Q: The target is the Stage 0 sporulation protein A homolog from Proteiniborus: MNPRVLCVDDQYGIRVLLKEILKSDYEVMTVETGEEAIENVWKFAPHVVILDMKLSKMKGTDVLKSIKEINCSIGTIILTGYQDSDLINEIKKSNPEKIIFKPFDIEQIKNSVKELVENSIENTQVS

The starting binder is a nanobody: QVQLQESGGGLVQAGGSLRLSCAASGNISSINPMGWYRQAPGKERELVAGIATSGYTYYADSVKGRFTISRDNAKNTVYLQMNSLKPEDTAVYYCAVIFYRDPRTREVSDYWGQGTQVTVSS

Predicted complex (target, then binder):
Amino acid sequence: MNPRVLCVDDQYGIRVLLKEILKSDYEVMTVETGEEAIENVWKFAPHVVILDMKLSKMKGTDVLKSIKEINCSIGTIILTGYQDSDLINEIKKSNPEKIIFKPFDIEQIKNSVKELVENSIENTQVS
Amino acid sequence: QVQLQESGGGLVQAGGSLRLSCAASGNISSINPMGWYRQAPGKERELVAGIATSGYTYYADSVKGRFTISRDNAKNTVYLQMNSLKPEDTAVYYCAVIFYRDPRTREVSDYWGQGTQVTVSS
Repeated sequence: MNPRVLCVDDQYGIRVLLKEILKSDYEVMTVETGEEAIENVWKFAPHVVILDMKLSKMKGTDVLKSIKEINCSIGTIILTGYQDSDLINEIKKSNPEKIIFKPFDIEQIKNSVKELVENSIENTQVS
Repeated sequence: QVQLQESGGGLVQAGGSLRLSCAASGNISSINPMGWYRQAPGKERELVAGIATSGYTYYADSVKGRFTISRDNAKNTVYLQMNSLKPEDTAVYYCAVIFYRDPRTREVSDYWGQGTQVTVSS
């Protein structure tokens, strides 16, 4: 079974890059909006979501919260260009597995996805 | 090991209602969402409704306002209430647990029921 990765970024070049570097090992879907991301958490059922924080219309933090509320077993990797402490603190409230700052290293992305797929997030949430 | 058994399908007139049930057996956990899918002749299987352990629900646009998914954890059962049925709803309906992570092996699997036929006559 090929693990499924959902990539959420409104920039076409980033979506193409992420798909290209991951498609040999994973089933990859790319979407450009938070609404599409939430719909495809249901329809595509990803094991890992790579989520850009800068999205039109929806806050990236609200998308992250929704993903975790739908299925807390999904591994989440946050991409952000900002290191603003208020944003980072809000992101951390939803317990993403990784936060990666742009510009990112291709190997960092590949290793993070592999880690989340293989080493499974501990699943203890009830509250 | 998870086994799913659907029931409640049948033949119904357009405008009528049916309630589907999906009983789960084995070591099913409520940590993963459960869903109802359907497959009409000549079409691909599609997600109709889903329910997360958090209470989040999903409905396909074609069924919003007419179908309601619910879950009874005590009975280990998921329901799909289907109202205002249309001939277009005719399909085999499957329940599924997608992205089930086995607590012992940590391997991820999808589990499907055998399906129940729903036929809506005009």

How does it sit on the target?

A: Every structure and change in binding here is computed, and none is measured. Numbering is sequential along each chain, not by an antibody scheme.

The nanobody gathers around the target's helical Trp42, using Pro33 in CDR1, framework Leu47, and Ala52 and Tyr58 in CDR2. Its Ser54 and Tyr56 hydrogen-bond to target Glu69. In CDR3, Ile98 and Phe99 cover target loops around Ala45 and Ser73, while Arg101 reaches target Ser120.

Q: What does the substitution Asn32→Leu in CDR1 do?

A: It is expected to reduce affinity sharply, so the start remains the running best. Asn32 only grazes target Asn71, yet with leucine the binder has no reliable placement. This polar spot may suit an amide better than a hydrocarbon.

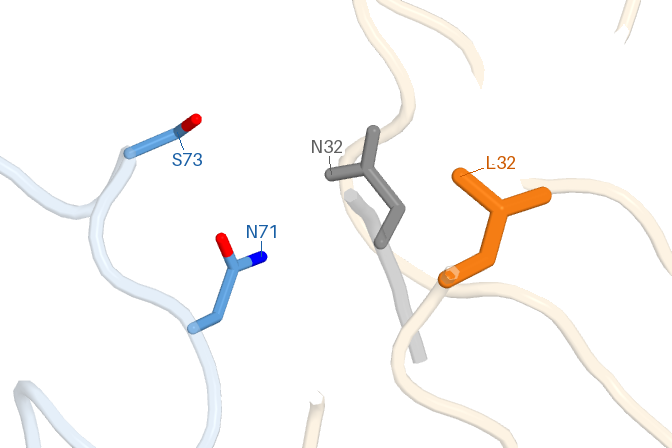
Asn32→Leu near target Asn71 and Ser73, with the old side chain gray, the new one orange and target residues blue. These views use one predicted model apiece and draw its polar contacts as dashes; a bond that most other predictions lack is treated as absent in the text.

Q: And Pro33→Tyr, next door?

A: This too is expected to reduce affinity greatly. Proline rests against target Trp42 and Asn71, whereas tyrosine leaves the binding mode uncertain. Its broad, rigid ring may not fit between them.

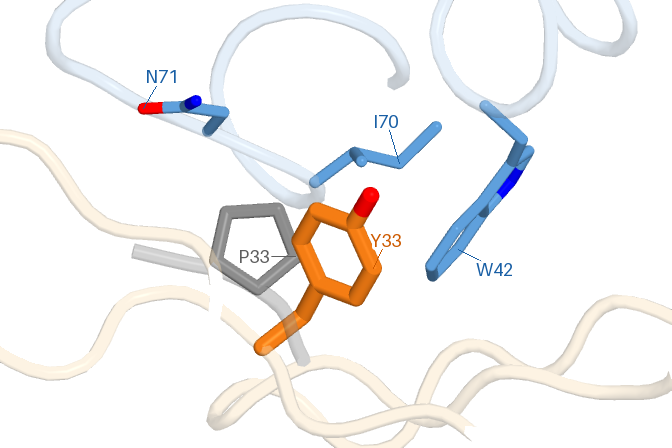
Pro33→Tyr with target Trp42, Ile70 and Asn71.

Q: What about Ser54→Asn in CDR2?

A: The substitution is expected to reduce affinity and is dropped. Serine hydrogen-bonds to the backbone of target Glu69, which asparagine merely brushes, and binder Tyr56 loses its bond to target Ser66. The shorter side chain probably suits this close approach.

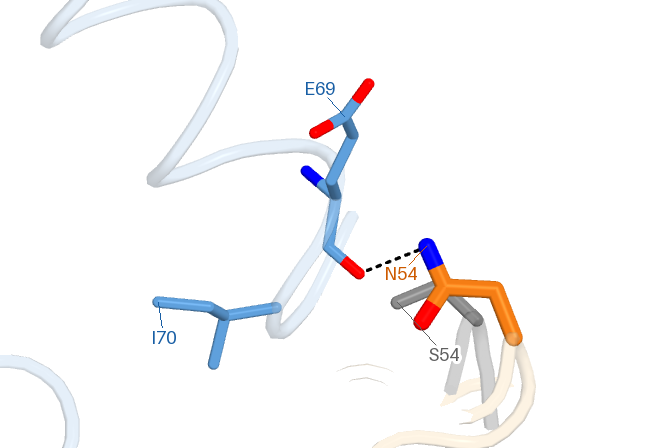
Ser54→Asn beside target Glu69 and Ile70.

Q: How does Tyr56→Phe fare in the same loop?

A: Affinity is expected to stay about level, and tyrosine stays. Removing the hydroxyl costs hydrogen bonds to target Ser66 and Glu69, but the ring still lies against Glu69 and Ile70. Those bonds seem to add little.

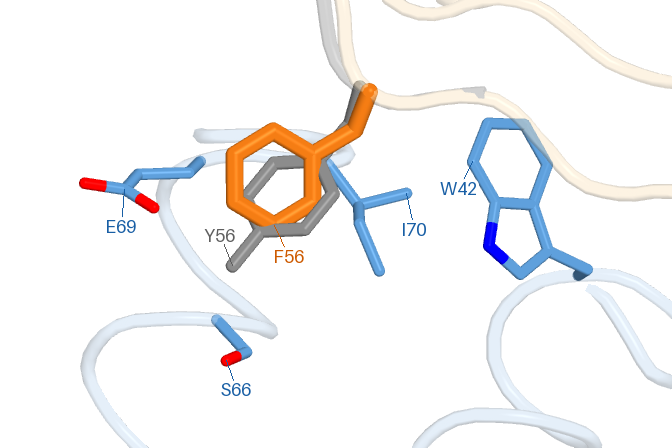
Tyr56→Phe among target Trp42, Ser66, Glu69 and Ile70.

Q: What comes of Asp102→Arg in CDR3?

A: It is expected to enhance affinity and becomes the running best. Neither residue holds a steady target contact, so direct interactions do not explain the gain. The binder shifts: its Tyr56 and Ile98 settle against target Trp42, while Tyr56 gives up its hydrogen bonds and Ile98 leaves target Ala45.

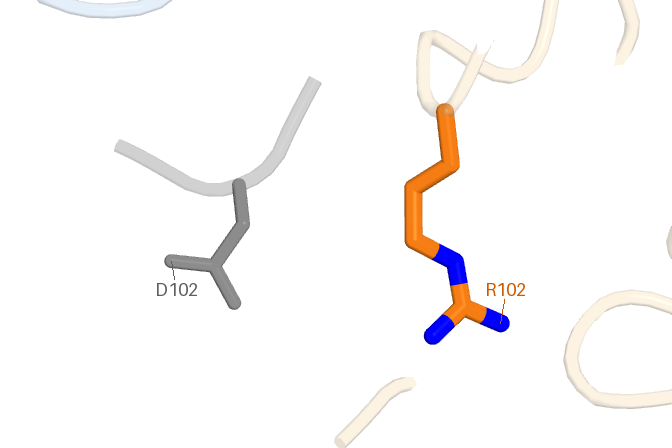
Asp102→Arg, with the old binder overlaid on the new pose and no target residue close enough to draw.

Q: With Arg102 in place, what does Tyr58→Met do in CDR2?

A: Methionine is expected to reduce affinity steeply. Tyrosine leans on target Trp42, and without it no dependable pose emerges. A flexible chain may be a poor substitute for contact between aromatic rings.

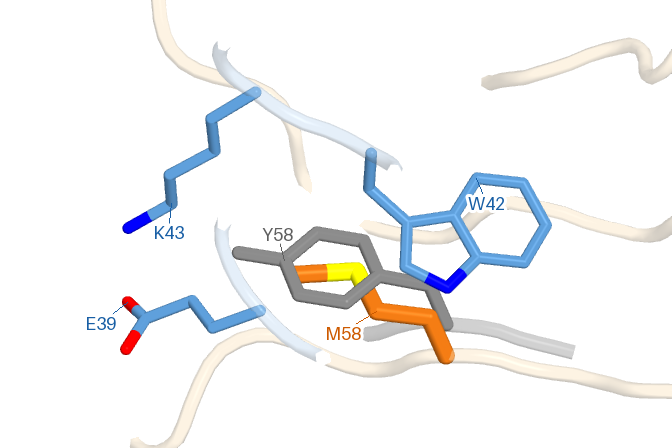
Tyr58→Met with target Glu39, Trp42 and Lys43.

Q: And Ile51→Met, also in CDR2?

A: That is expected to reduce affinity by a wide margin. Both side chains only skim target Trp42, so the contacts leave the loss unexplained.

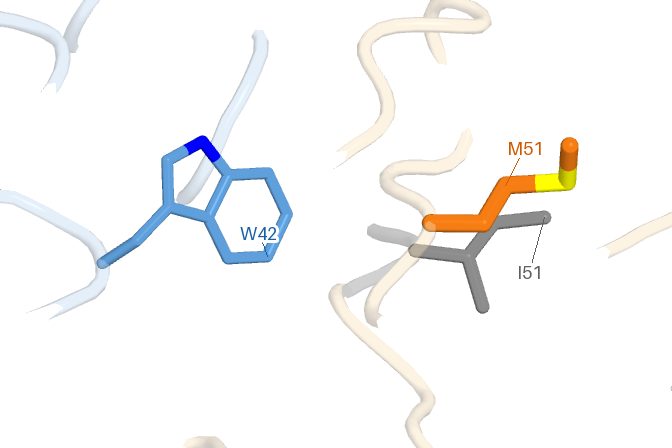
Ile51→Met near target Trp42.

Q: What about Ile51→Tyr?

A: Tyrosine is likewise expected to reduce affinity severely, so Ile51 stays. A light touch on target Trp42 gives way to an unresolved binding mode. Both rounds suggest that isoleucine's branched shape supports the binder's own loop.

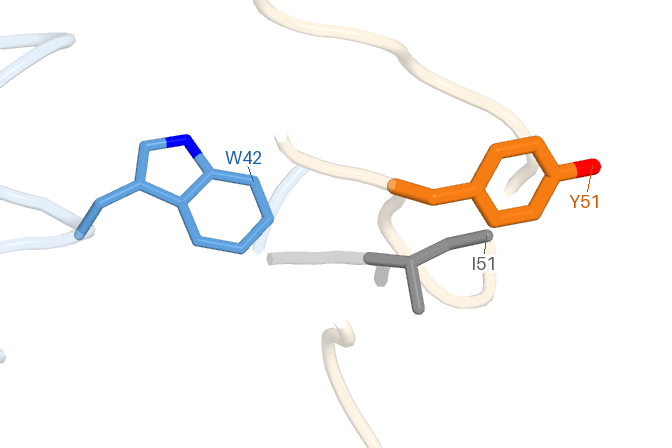
Ile51→Tyr near target Trp42.

Q: How does the neighboring Ala52→Val turn out?

A: It is expected to reduce affinity heavily. Alanine's methyl sits against target Ile70, and the valine variant cannot be placed with confidence. There is probably too little room for branching.

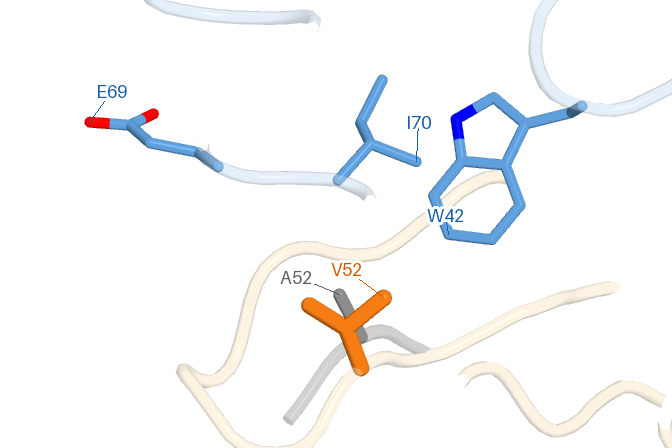
Ala52→Val overlaid on the earlier pose, with target Trp42, Glu69 and Ile70.

Q: What does Ile98→Asn do in CDR3?

A: This substitution is expected to reduce affinity drastically. Isoleucine presses on target Trp42, whereas asparagine scarcely reaches Trp42 or Ala45. The pose shifts and binder Arg106 gains a salt bridge to target Glu118, which apparently cannot repay the lost hydrophobic packing.

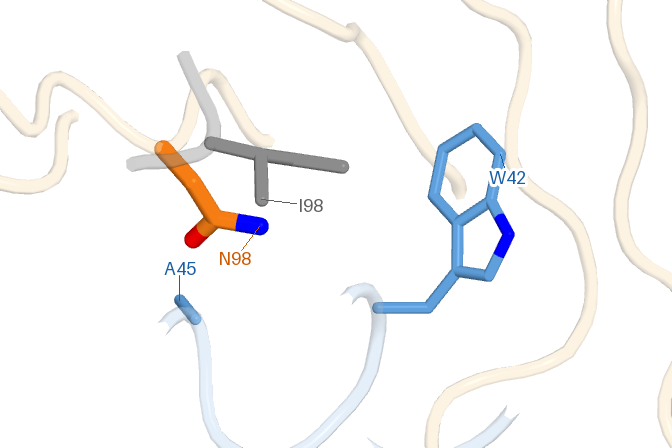
Ile98→Asn with target Trp42 and Ala45.

Q: And Gly50→Val in CDR2?

A: Valine is expected to reduce affinity greatly. Glycine lies just within reach of target Trp42, and adding a side chain leaves no trustworthy pose. The tryptophan may need the space that glycine leaves open.

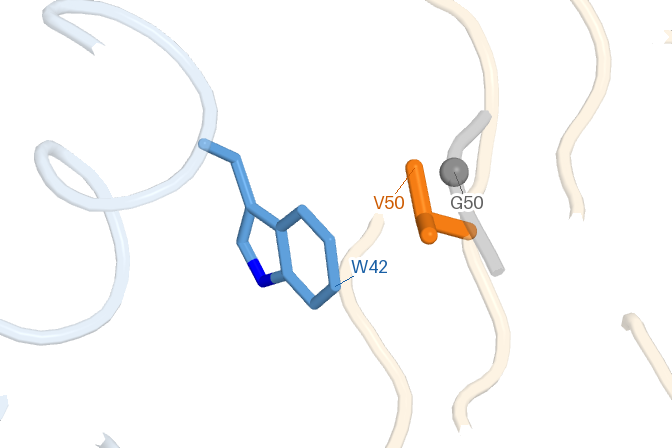
Gly50→Val beside target Trp42.

Q: Returning to position 56, what about Tyr56→Val?

A: Little change in affinity is expected, and the running best keeps tyrosine. Its ring contacts target Trp42, Ser66, Glu69 and Ile70, while valine only brushes that patch in a shifted pose. Even the ring appears dispensable here.

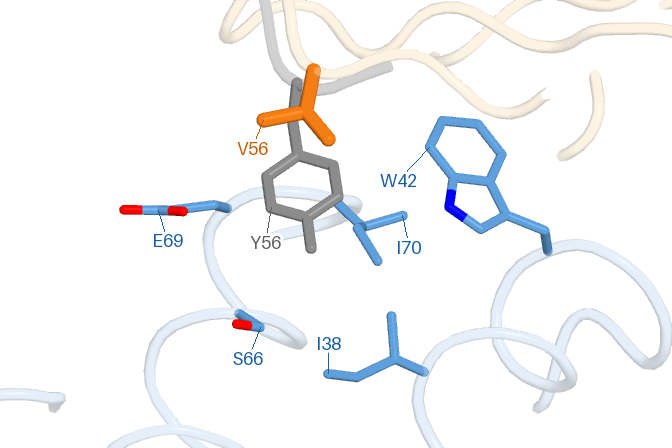
Tyr56→Val among target Ile38, Trp42, Ser66, Glu69 and Ile70.

Q: What follows from Pro103→Lys in CDR3?

A: It is expected to reduce affinity. Proline has no lasting target contact at this stage, lysine just grazes target Glu122, and binder Tyr56 loses its packing against target Glu69. Proline's stiffness may help shape the loop.

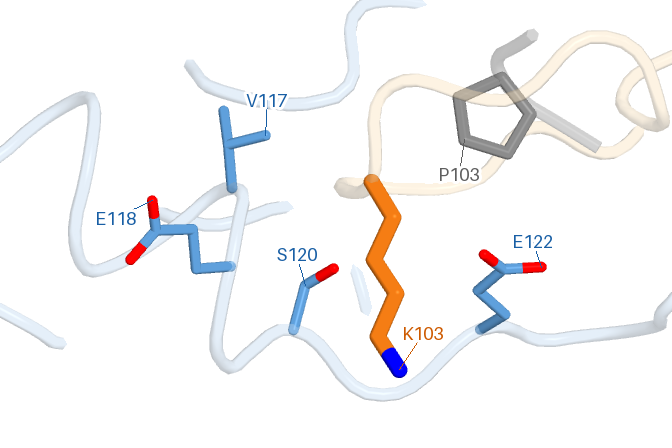
Pro103→Lys, with the old binder overlaid on the new pose near target Val117, Glu118, Ser120 and Glu122.

Q: And Arg106→Leu, further along that loop?

A: Leucine is expected to enhance affinity and joins Arg102 in the running best. Neither the old nor the new residue steadily touches the target, and binder Tyr56 stops resting on target Glu69. The contacts offer no clear reason for the gain.

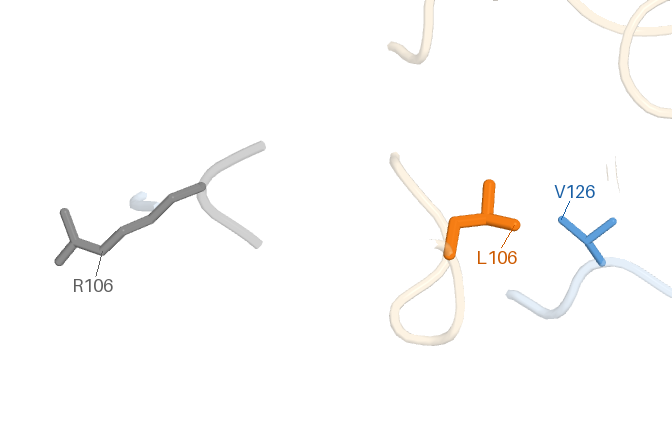
Arg106→Leu, with the old binder overlaid on the new pose near target Val126.

Q: On that background, how does Ser109→Tyr in CDR3 do?

A: It is expected to reduce affinity sharply. Neither residue engages the target consistently, but the pose moves. Binder Phe99 gains packing, while Pro33 parts from target Ile70, Tyr56 leaves target Trp42, and Tyr100 loses a hydrogen bond to the backbone of target Val41. The harm seems indirect.

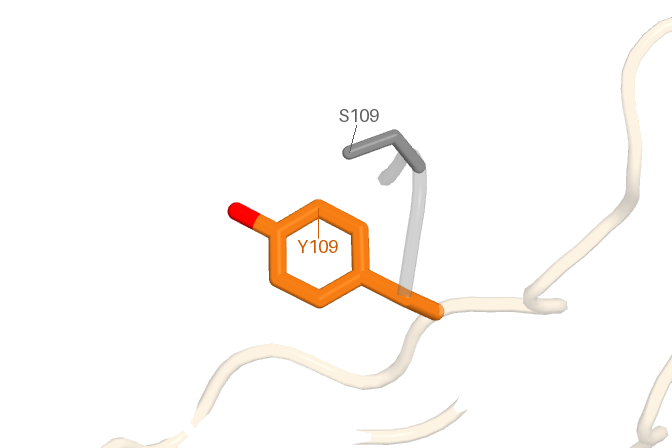
Ser109→Tyr, with the old binder overlaid on the new pose and no target residue in drawing range.

Q: What about Phe99→Trp in the same loop?

A: The larger ring is expected to reduce affinity. Tryptophan spreads over target Val41, Ala45, Pro46, Asn71 and Ile74, but phenylalanine's backbone hydrogen bond to target Arg4 disappears. Accommodating the bulk may cost more than the added contact returns.

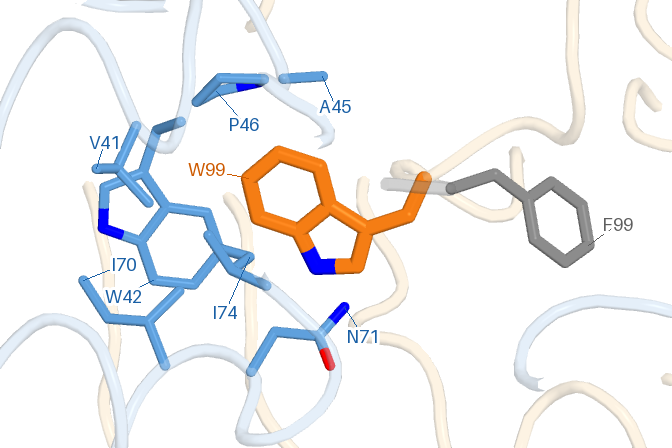
Phe99→Trp among target Val41, Ala45, Pro46, Asn71 and Ile74.

Q: And the nearby charge reversal Arg101→Glu?

A: That is expected to reduce affinity, so arginine stays. It hydrogen-bonds to target Ser120 and the backbone of Ser73, whereas glutamate only skims target His47 and Thr124. Glutamate is shorter and cannot donate such bonds, which probably matters.

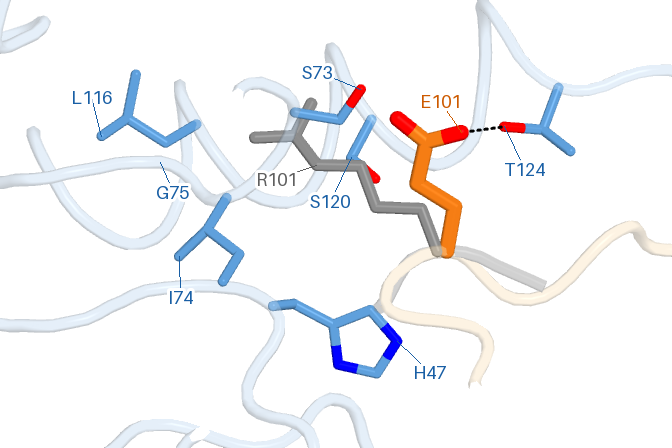
Arg101→Glu with target His47, Ser73, Ser120 and Thr124.

Q: Back in CDR1, what does Pro33→Met do?

A: Methionine is expected to enhance affinity and is carried forward. It keeps proline's contacts with target Trp42 and Asn71 and trades Ile70 for Val41. As the pose shifts, binder Asn32 gains hydrogen bonds to target Asn71 and Ser73, though binder Tyr56 and Tyr58 lose some packing. A flexible hydrophobic chain may fit where tyrosine's ring cannot.

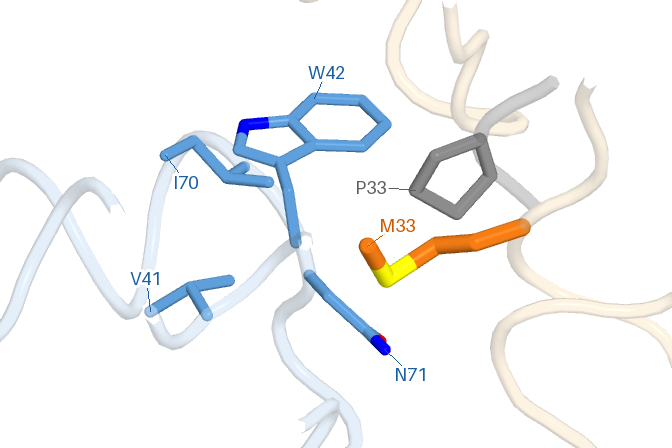
Pro33→Met with target Val41, Trp42, Ile70 and Asn71.

Q: Which design is best overall?

A: The one combining Pro33→Met, Asp102→Arg and Arg106→Leu: QVQLQESGGGLVQAGGSLRLSCAASGNISSINMMGWYRQAPGKERELVAGIATSGYTYYADSVKGRFTISRDNAKNTVYLQMNSLKPEDTAVYYCAVIFYRRPRTLEVSDYWGQGTQVTVSS

Together, these substitutions are expected to enhance affinity greatly over the start, and the interface is predicted with confidence. Binder Met33, Leu47, Tyr58 and Ile98 surround target Trp42. In CDR3, Arg102 now rests on target Ile121, and Pro103 and Leu106 form backbone hydrogen bonds with target Met1.

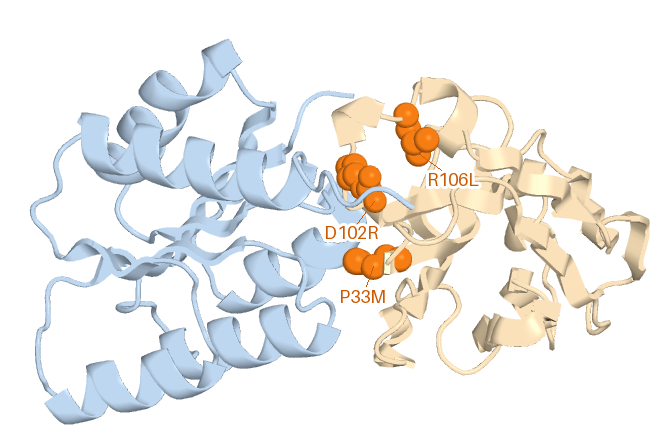
The final complex, with the target pale blue, the binder pale orange and side chains that differ from the start as orange spheres.

Q: What does this target want from a binder?

A: The predictions favor a close hydrophobic fit around target Trp42, with flexible methionine at binder position 33, aromatic tyrosine at 58 and isoleucine at 98. Nearby, they favor keeping Gly50 and Ala52 small and Ile51 unchanged. Polar partners suit the rim: Asn32 for target Asn71 and Ser73, short Ser54 for the backbone at target Glu69, and long Arg101 toward target Ser120. Binder position 56 tolerates both phenylalanine and valine.

In CDR3, they prefer Phe99, Arg102, Pro103 and Leu106, although the gains at 102 and 106 come without steady contacts at first. They disfavor added ring bulk at 33, 51, 99 and 109, a polar amide at 98 and a negative charge at 101.